# Minibinder design against a bacterial C_GCAxxG_C_C family protein

Target sequence: MGKADSAVSLFKKGLNCAQSLLLVYGTELGMDNETALRIATAFGSGMGKMGETCGAVTGAFMIIGLRHGTAHSKDRRSKSRTYELVERFVEKFKARNNTIVCRELVGADMGTPGVGRIIMQKCPKYVHDSAELIEEILEIQAGETVSGQEQLHVPVKGHK

Starting binder: MPKFYDDDFEPSDILEALRKYLVEFGHLDGEFMREILREFVRNSRRQGVSAEEIRRQLEDFYADERENNPDAEELRRAIEEVLRERDQ

Co-folded model of the target and the binder:
């Protein structure tokens, strides 16, 4: 069972898109389950049910940040790399889905009667697409980061 | 008929997902509720759950949801229809 399929399964169990992705991918990067679920709650239904940026997209941003981000204000290289990866993710997500905005992906405002059906019909695809793109980004960097401390075996883009 | 859940989904997870959608979105149409409930029944049968136990679980689910759920009447009708379709 692939991780992308696991994320879709979690979504179908009633977690939001961001929770589903963080629970699968964020926890492998050291985030505990409770923290992943609590932080990601805010991003459901396009950020607090506003229909804005899709939780499958913001979930990916948080995962990219966990892998490539920095806690040090002077680490410009890590910050720049993180932004580059976010832009790359968005470019690829839009190539598949045209937009990153929840109400546009769904084709309805979150308060529209019957929107739950549309979400169940369409959003599994968006979660799956996001999971695949996360794996692509992490795999490019993960091959260099699996040994973590060695960072020198293969180009490790996350710390440049 | 399109499926939202694979045959190996736990029936209790299907009901919990329905509960979350009722709470979060409201205004669920009755056909959507029936589709989800049919998948609950189908997956329960695949696990060997008796017809009587399926009825009891759906009745308990409705009892839990009726007090504060604006879709409660639609849910009740959906449950009744799904149970009727199953019975001979």
């Amino acid at each position: 069972m692939g991780k992308a399929d696991s994320a879709v399964s979690l979504f179908k169990k009633g977690l939001n898109c961001a929770q589903s992705l963080l629970l699968v991918y964020g926890t492998e990067l050291g985030m505990d389950n409770e923290t992943a679920l609590r932080i990601a709650t805010a991003f459901g239904s396009g950020m607090g049910k506003m229909g804005e940026t899709c939780g499958a997209v913001t979930g990916a941003f948080m995962i990219i940040g966990l892998r490539h981000g920095t806690a040090h204000s002077k680490d410009r290289r890590s910050k720049s790399r993180t932004y580059e990866l976010v832009e790359r993710f968005v470019e690829k997500f839009k190539a598949r889905n045209n937009t990153i905005v929840c109400r546009e992906l769904v084709g309805a405002d979150m308060g529209t009667p019957g929107v739950g059906r549309i979400i169940m019909q369409k959003c599994p695809k968006y979660v799956h697409d996001s999971a695949e793109l996360i794996e692509e980004i992490l795999e490019i960097q993960a091959g260099e980061t699996v040994s973590g401390q060695e960072q020198l075996h293969v180009p490790v883009k996350g710390h440049k | 008929m399109p499926k939202f859940y694979d045959d190996d989904f736990e029936p209790s997870d299907i009901l919990e997902a329905l509960r979350k959608y009722l709470v979060e979105f409201g205004h669920l149409d009755g056909e959507f509720m029936r589709e989800i409930l049919r998948e609950f029944v189908r997956n329960s049968r695949r696990q060997g759950v008796s017809a009587e136990e399926i009825r009891r679980q759906l009745e308990d689910f409705y009892a839990d949801e009726r007090e504060n759920n604006p879709d409660a009447e639609e849910l009740r009708r959906a449950i009744e229809e799904v149970l009727r379709e199953r019975d001979q």

All structures and binding outcomes here are computed predictions, not experimental measurements.

## 1. D13F and D29N

Both replacements remove binder salt bridges, D13's to target K13 and loop residue D29's to target R117. With them applied, predicted binding is reduced, so the starting design remains the reference. F13 still lies against target K13, while N29 only grazes target G114. Losing the charge pairs is the likely cost.

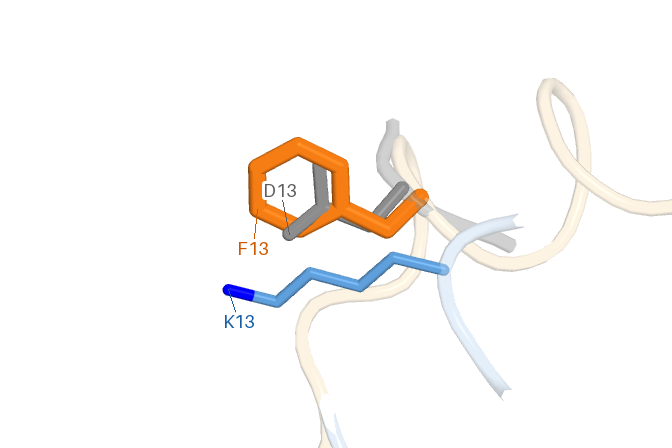
D13F beside target K13, with the old side chain gray, the new one orange and target residues blue. Dashes in these pictures mark polar contacts in a single prediction; only those that persist from model to model count as bonds in the text.

## 2. F9Y and E24Q

Two changes are made to the binder: F9Y, in a loop touching target S9, K12 and K13, and E24Q, where the glutamate hydrogen-bonds to target S45 and, through backbone, K49. The predicted outcome is a steep decline. No reliable complex emerges to show which replacement is responsible.

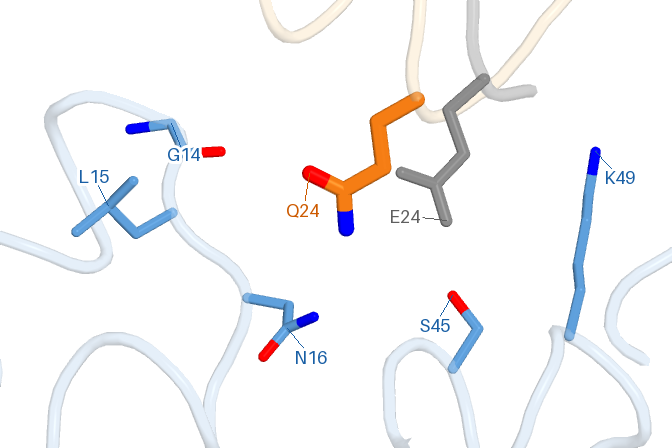
E24Q with target G14, L15, N16, S45 and K49.

## 3. F4D and K20A

Binder F4 rests on target M120 and makes a backbone hydrogen bond to K12, while binder K20 touches target G14. Replacing both gives a looser predicted binder than the reference. A20 keeps its contact, but D4 disengages and binder Y5 loses its hydrogen bond and its contact with target M120. A charge probably suits this nonpolar patch poorly.

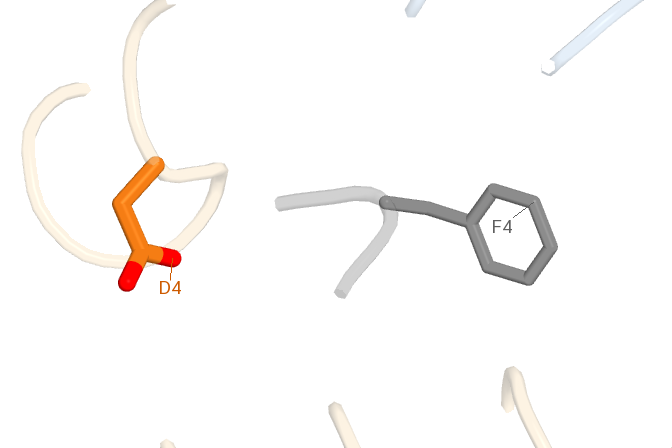
F4D, with the old binder overlaid on the new pose.

## 4. E16G and A63E

Neither binder E16, in helix 1, nor A63, in helix 3, consistently touches the target. These replacements leave predicted affinity about as it is and are not kept. G16 just brushes target K13 and E63 stays clear, so both positions seem peripheral.

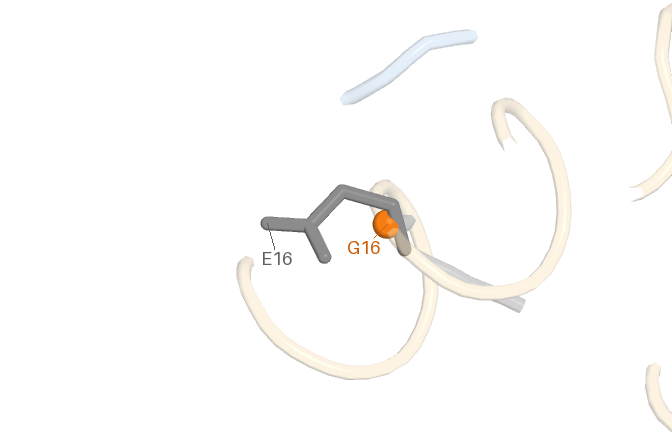
E16G, with no target residue near enough to draw.

## 5. D13N and L28V

Binder D13 pairs with target K13, and loop residue L28 skims target G116. Carrying both replacements, the binder is probably far weaker than the reference. Its placement is uncertain, though losing aspartate's charge may matter, as in step 1.

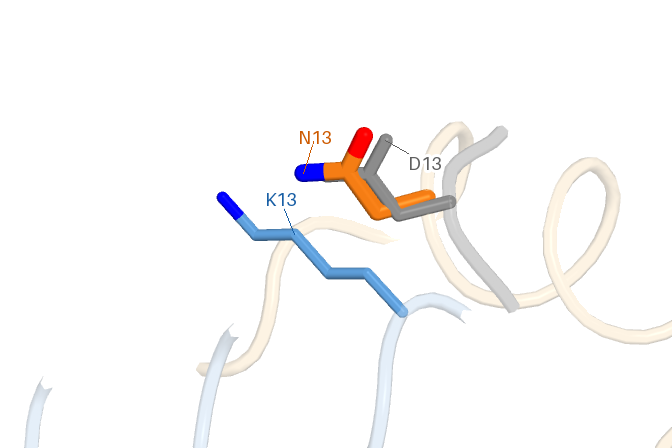
D13N beside target K13.

## 6. F9Y and F32W

F9Y returns alongside a replacement of binder F32, which covers target G116, R117 and M120 from helix 2. With both applied, predicted binding is greatly reduced. The model settles on no arrangement; tryptophan may fit poorly where phenylalanine lay close to the target backbone.

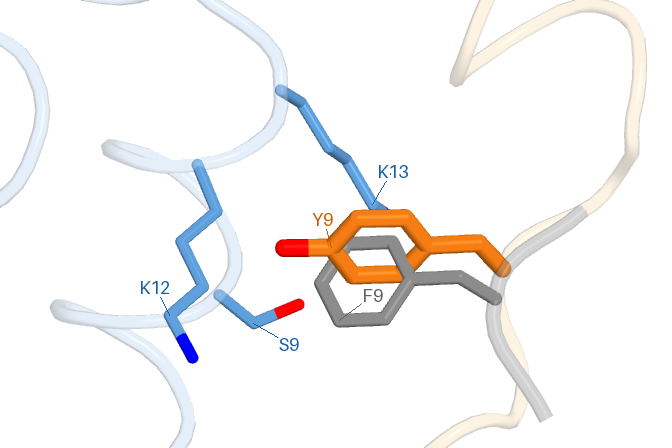
F9Y with target S9, K12 and K13, the variant overlaid on the earlier pose.

## 7. D29Y and F32Y

Tyrosine replaces binder D29 and F32, which both contact target R117. The expected outcome for binding is a large decline, with no dependable pose. The lost charge, a hydroxyl on a nonpolar surface, or both could be responsible.

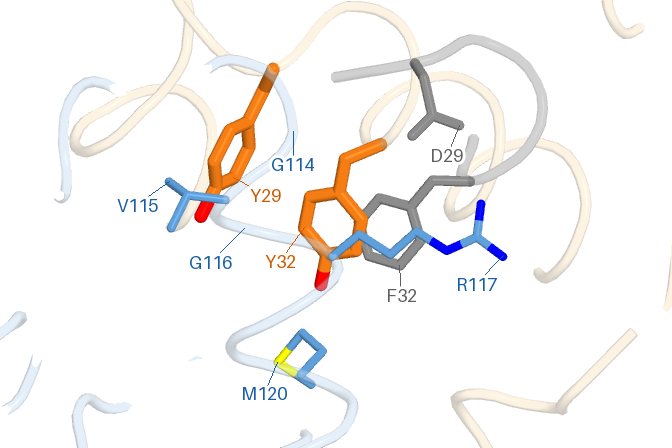
F32Y and D29Y with target G114, V115, G116, R117 and M120.

## 8. E16G and Y21L

E16G is now paired with a replacement of binder Y21, which lies against target G116 and M120. The result is a tighter predicted binder and becomes the reference. L21 retains only the M120 contact, which binder Y5 loses. Since E16G made little difference in step 4, Y21L is the likelier contributor, perhaps because compact, nonpolar leucine fits better beside methionine.

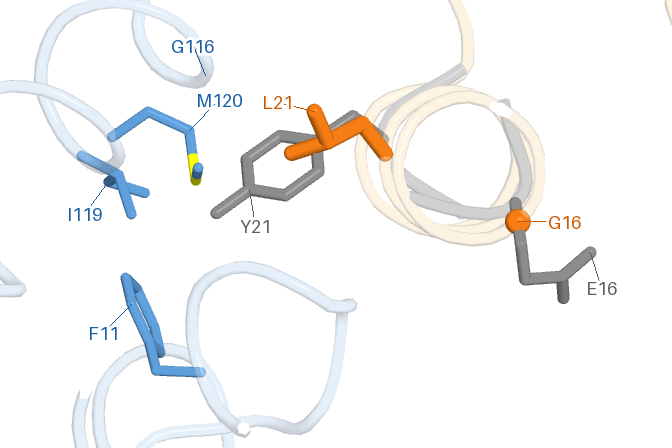
Y21L and E16G with target F11, G116, I119 and M120.

## 9. H27I and D29Q

In the reference, binder H27 makes no lasting contact, while D29 bridges to target R117. These loop replacements sharply weaken predicted affinity. No trustworthy pose results, but glutamine cannot supply aspartate's charge.

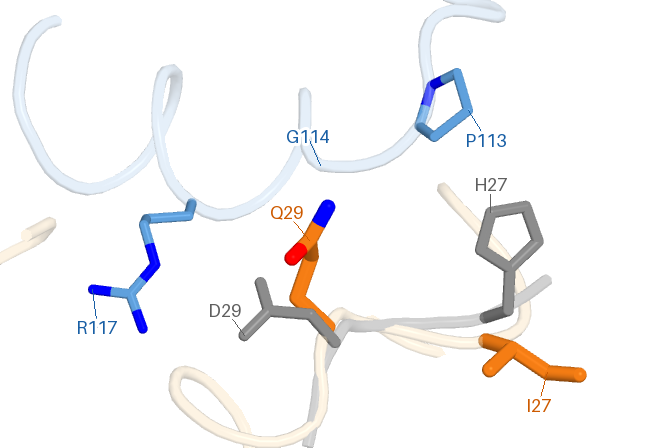
H27I and D29Q with target P113, G114 and R117, the variant overlaid on the earlier pose.

## 10. D13N and F32D

Binder D13 pairs with target K13, and F32 covers target G116, R117 and M120. Carrying these replacements, the binder is probably much weaker than the reference and cannot be placed reliably. A carboxylate near target R117 seems not to offset losing both a ring and a salt bridge.

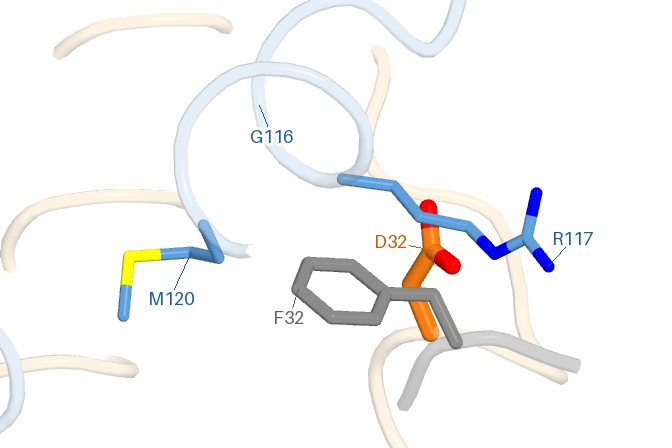
F32D with target G116, R117 and M120.

## 11. F9W and F32R

Binder F9 meets target S9, K12 and K13, while F32 meets the helix bearing target R117. With both replaced, modelled binding falls steeply and the pose is unresolved. Arginine could repel target R117, though tryptophan's bulk may also contribute.

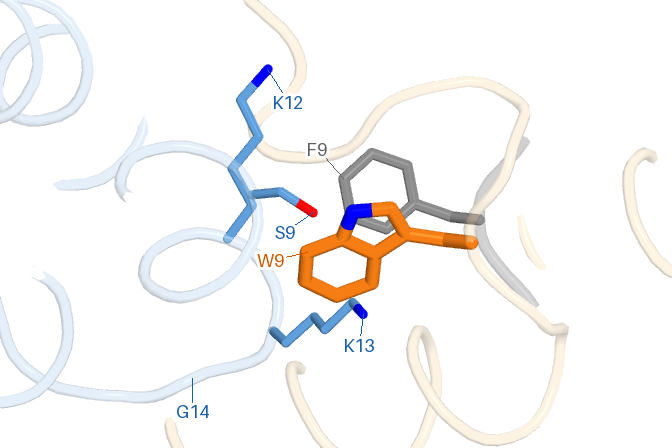
F9W with target S9, K12, K13 and G14, the variant overlaid on the earlier pose.

## 12. F9Y and A17G

The binder receives F9Y again, together with A17G in helix 1; both old residues touch target K13. The predicted outcome is an improvement, making this the reference. Y9 keeps phenylalanine's contacts, while G17 forms a hydrogen bond between its backbone and that of target K13. Binder Y5 regains target M120, and binder H27 gains a backbone bond to target G114.

Removing a methyl group plausibly lets the helix approach more closely, although neither replacement is isolated. Tyrosine is tolerated here, shifting suspicion in steps 2 and 6 toward E24Q and F32W.

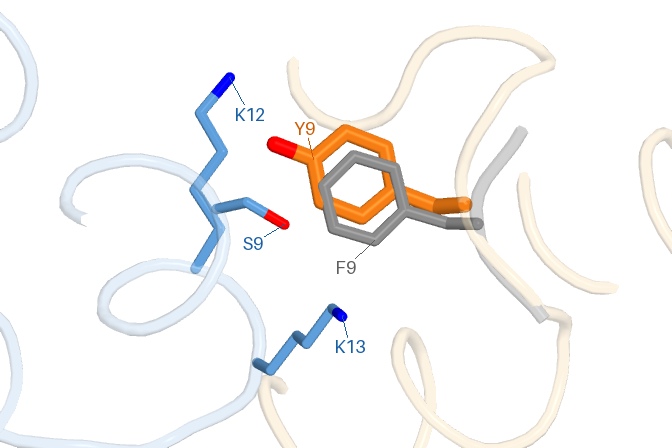
F9Y with target S9, K12 and K13.

## 13. P2E and E24Q

Binder P2 has no persistent contact, whereas E24 hydrogen-bonds to target S45 and K49. The variant with both replacements is a far looser predicted binder, without a credible pose. E24Q is shared with step 2, suggesting that an amide cannot stand in for this carboxylate.

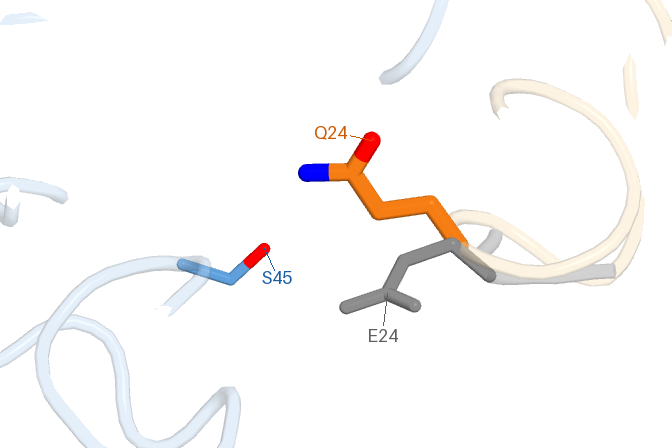
E24Q with target S45, the variant overlaid on the earlier pose.

## 14. K20Y and D29I

Binder K20 lies against target G14, and D29 pairs with target R117. These replacements greatly weaken predicted affinity and leave the pose uncertain. Tyrosine may crowd the target loop, while isoleucine removes the charge pair.

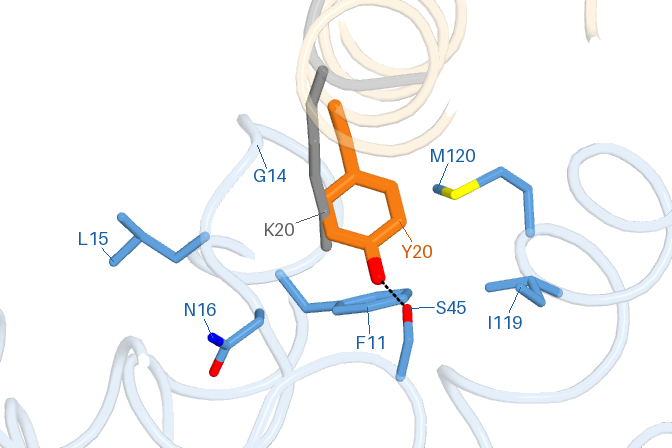
K20Y with target F11, G14, L15, N16, S45, I119 and M120.

## 15. F25Y and E35R

Binder F25 nestles among target S45, K49, V115, G116 and I119, and E35 forms a salt bridge with target R117. Carrying both replacements, the binder is probably far weaker than the reference. Y25 stays in place and hydrogen-bonds to target S45, but R35 disengages and binder F32 loses target G116. Charge reversal is the likelier cause, though the added hydroxyl may share the blame.

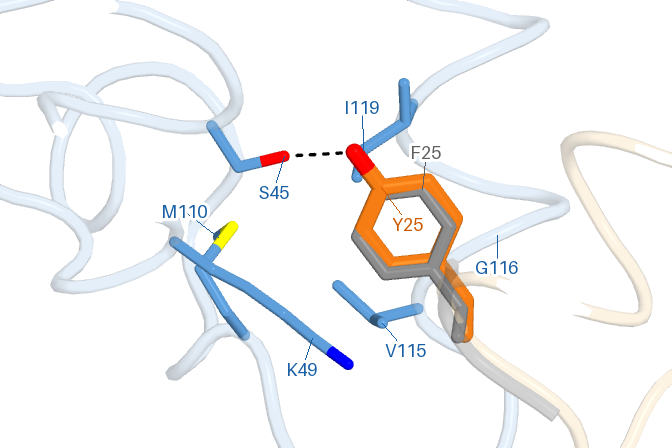
F25Y with target S45, K49, M110, V115, G116 and I119.

## 16. F4V and D13Y

Binder F4 rests on target M120, and D13 pairs with target K13. With these replacements applied, expected binding is greatly reduced. V4 keeps its backbone bond to target K12, but neither it nor binder Y5 reaches M120. Y13 touches target K13 without a salt bridge. Both losses plausibly contribute.

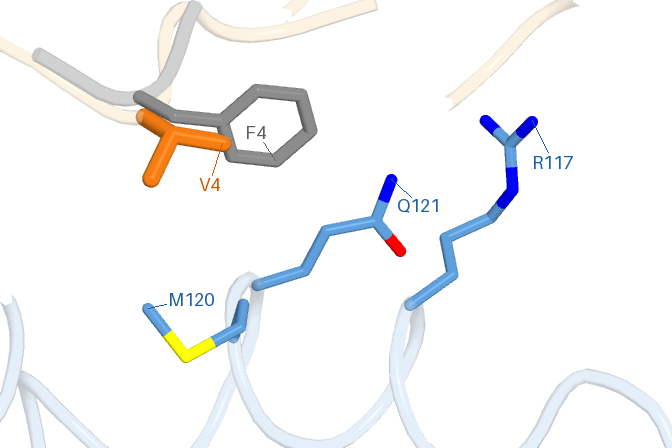
F4V with target R117, M120 and Q121.

## 17. K20G and E35D

Two binder side chains are shortened: K20, against target G14, and E35, paired with target R117. The computed outcome is an improvement, and both replacements enter the reference. G20 scarcely meets target G14, D35 preserves the salt bridge, and binder H27 loses target P113 and G114. The contacts do not explain the gain; removing a positive charge near a lysine-rich surface may help.

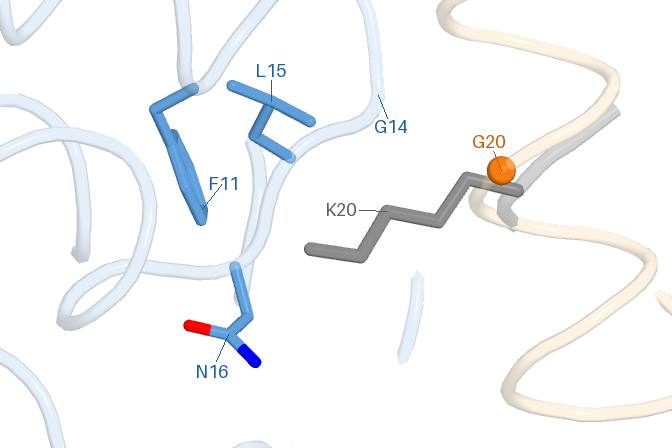
K20G with target F11, G14, L15 and N16.

## 18. F4E and F25S

Binder F4 covers target M120, and F25 sits among target K49, V115, G116 and I119. These replacements severely weaken predicted affinity, leaving no reliable pose. Exchanging two rings for polar side chains probably removes too much nonpolar contact.

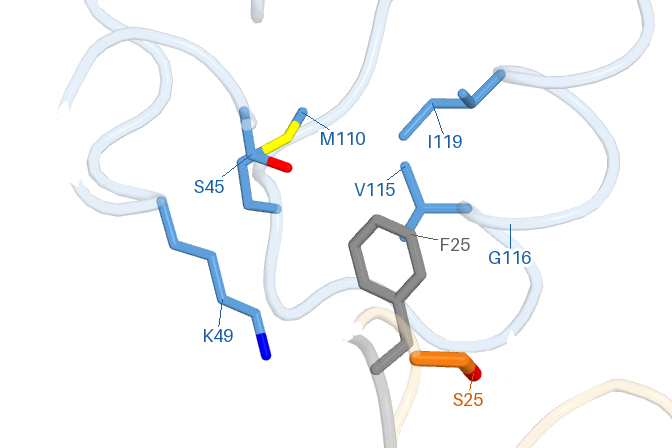
F25S with target S45, K49, M110, V115, G116 and I119, the variant overlaid on the earlier pose.

## The final design and what the target wants

The best design comes from step 17 and carries F9Y, E16G, A17G, K20G, Y21L and E35D. It is predicted to bind far better than the start, and its interface is modelled with confidence.

Final binder: MPKFYDDDYEPSDILGGLRGLLVEFGHLDGEFMRDILREFVRNSRRQGVSAEEIRRQLEDFYADERENNPDAEELRRAIEEVLRERDQ

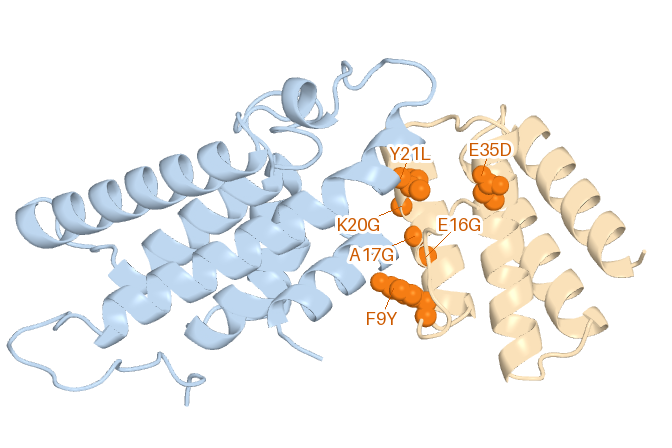
The final complex, with the target pale blue, the binder pale orange and side chains changed from the start as orange spheres.

The predictions favor nonpolar cover for the target helix from V115 to M120, supplied by binder F4, Y5, L21, F25 and F32. Binder position 9 accepts phenylalanine or tyrosine against target S9 and K12. Glycines at binder 17 and 20 appear to suit the close approach to target K13 and G14.

They also favor acidic binder residues: D13 for target K13, E24 for target S45, and D35 for target R117. Binder D29 is worth keeping too, since every variant replacing it fares worse, although its salt bridge is not among the final contacts.

The changes to avoid are neutralizing or reversing these charges, making binder F4 or F25 small or polar, and replacing F32. Because replacements always come in pairs, each preference remains an inference.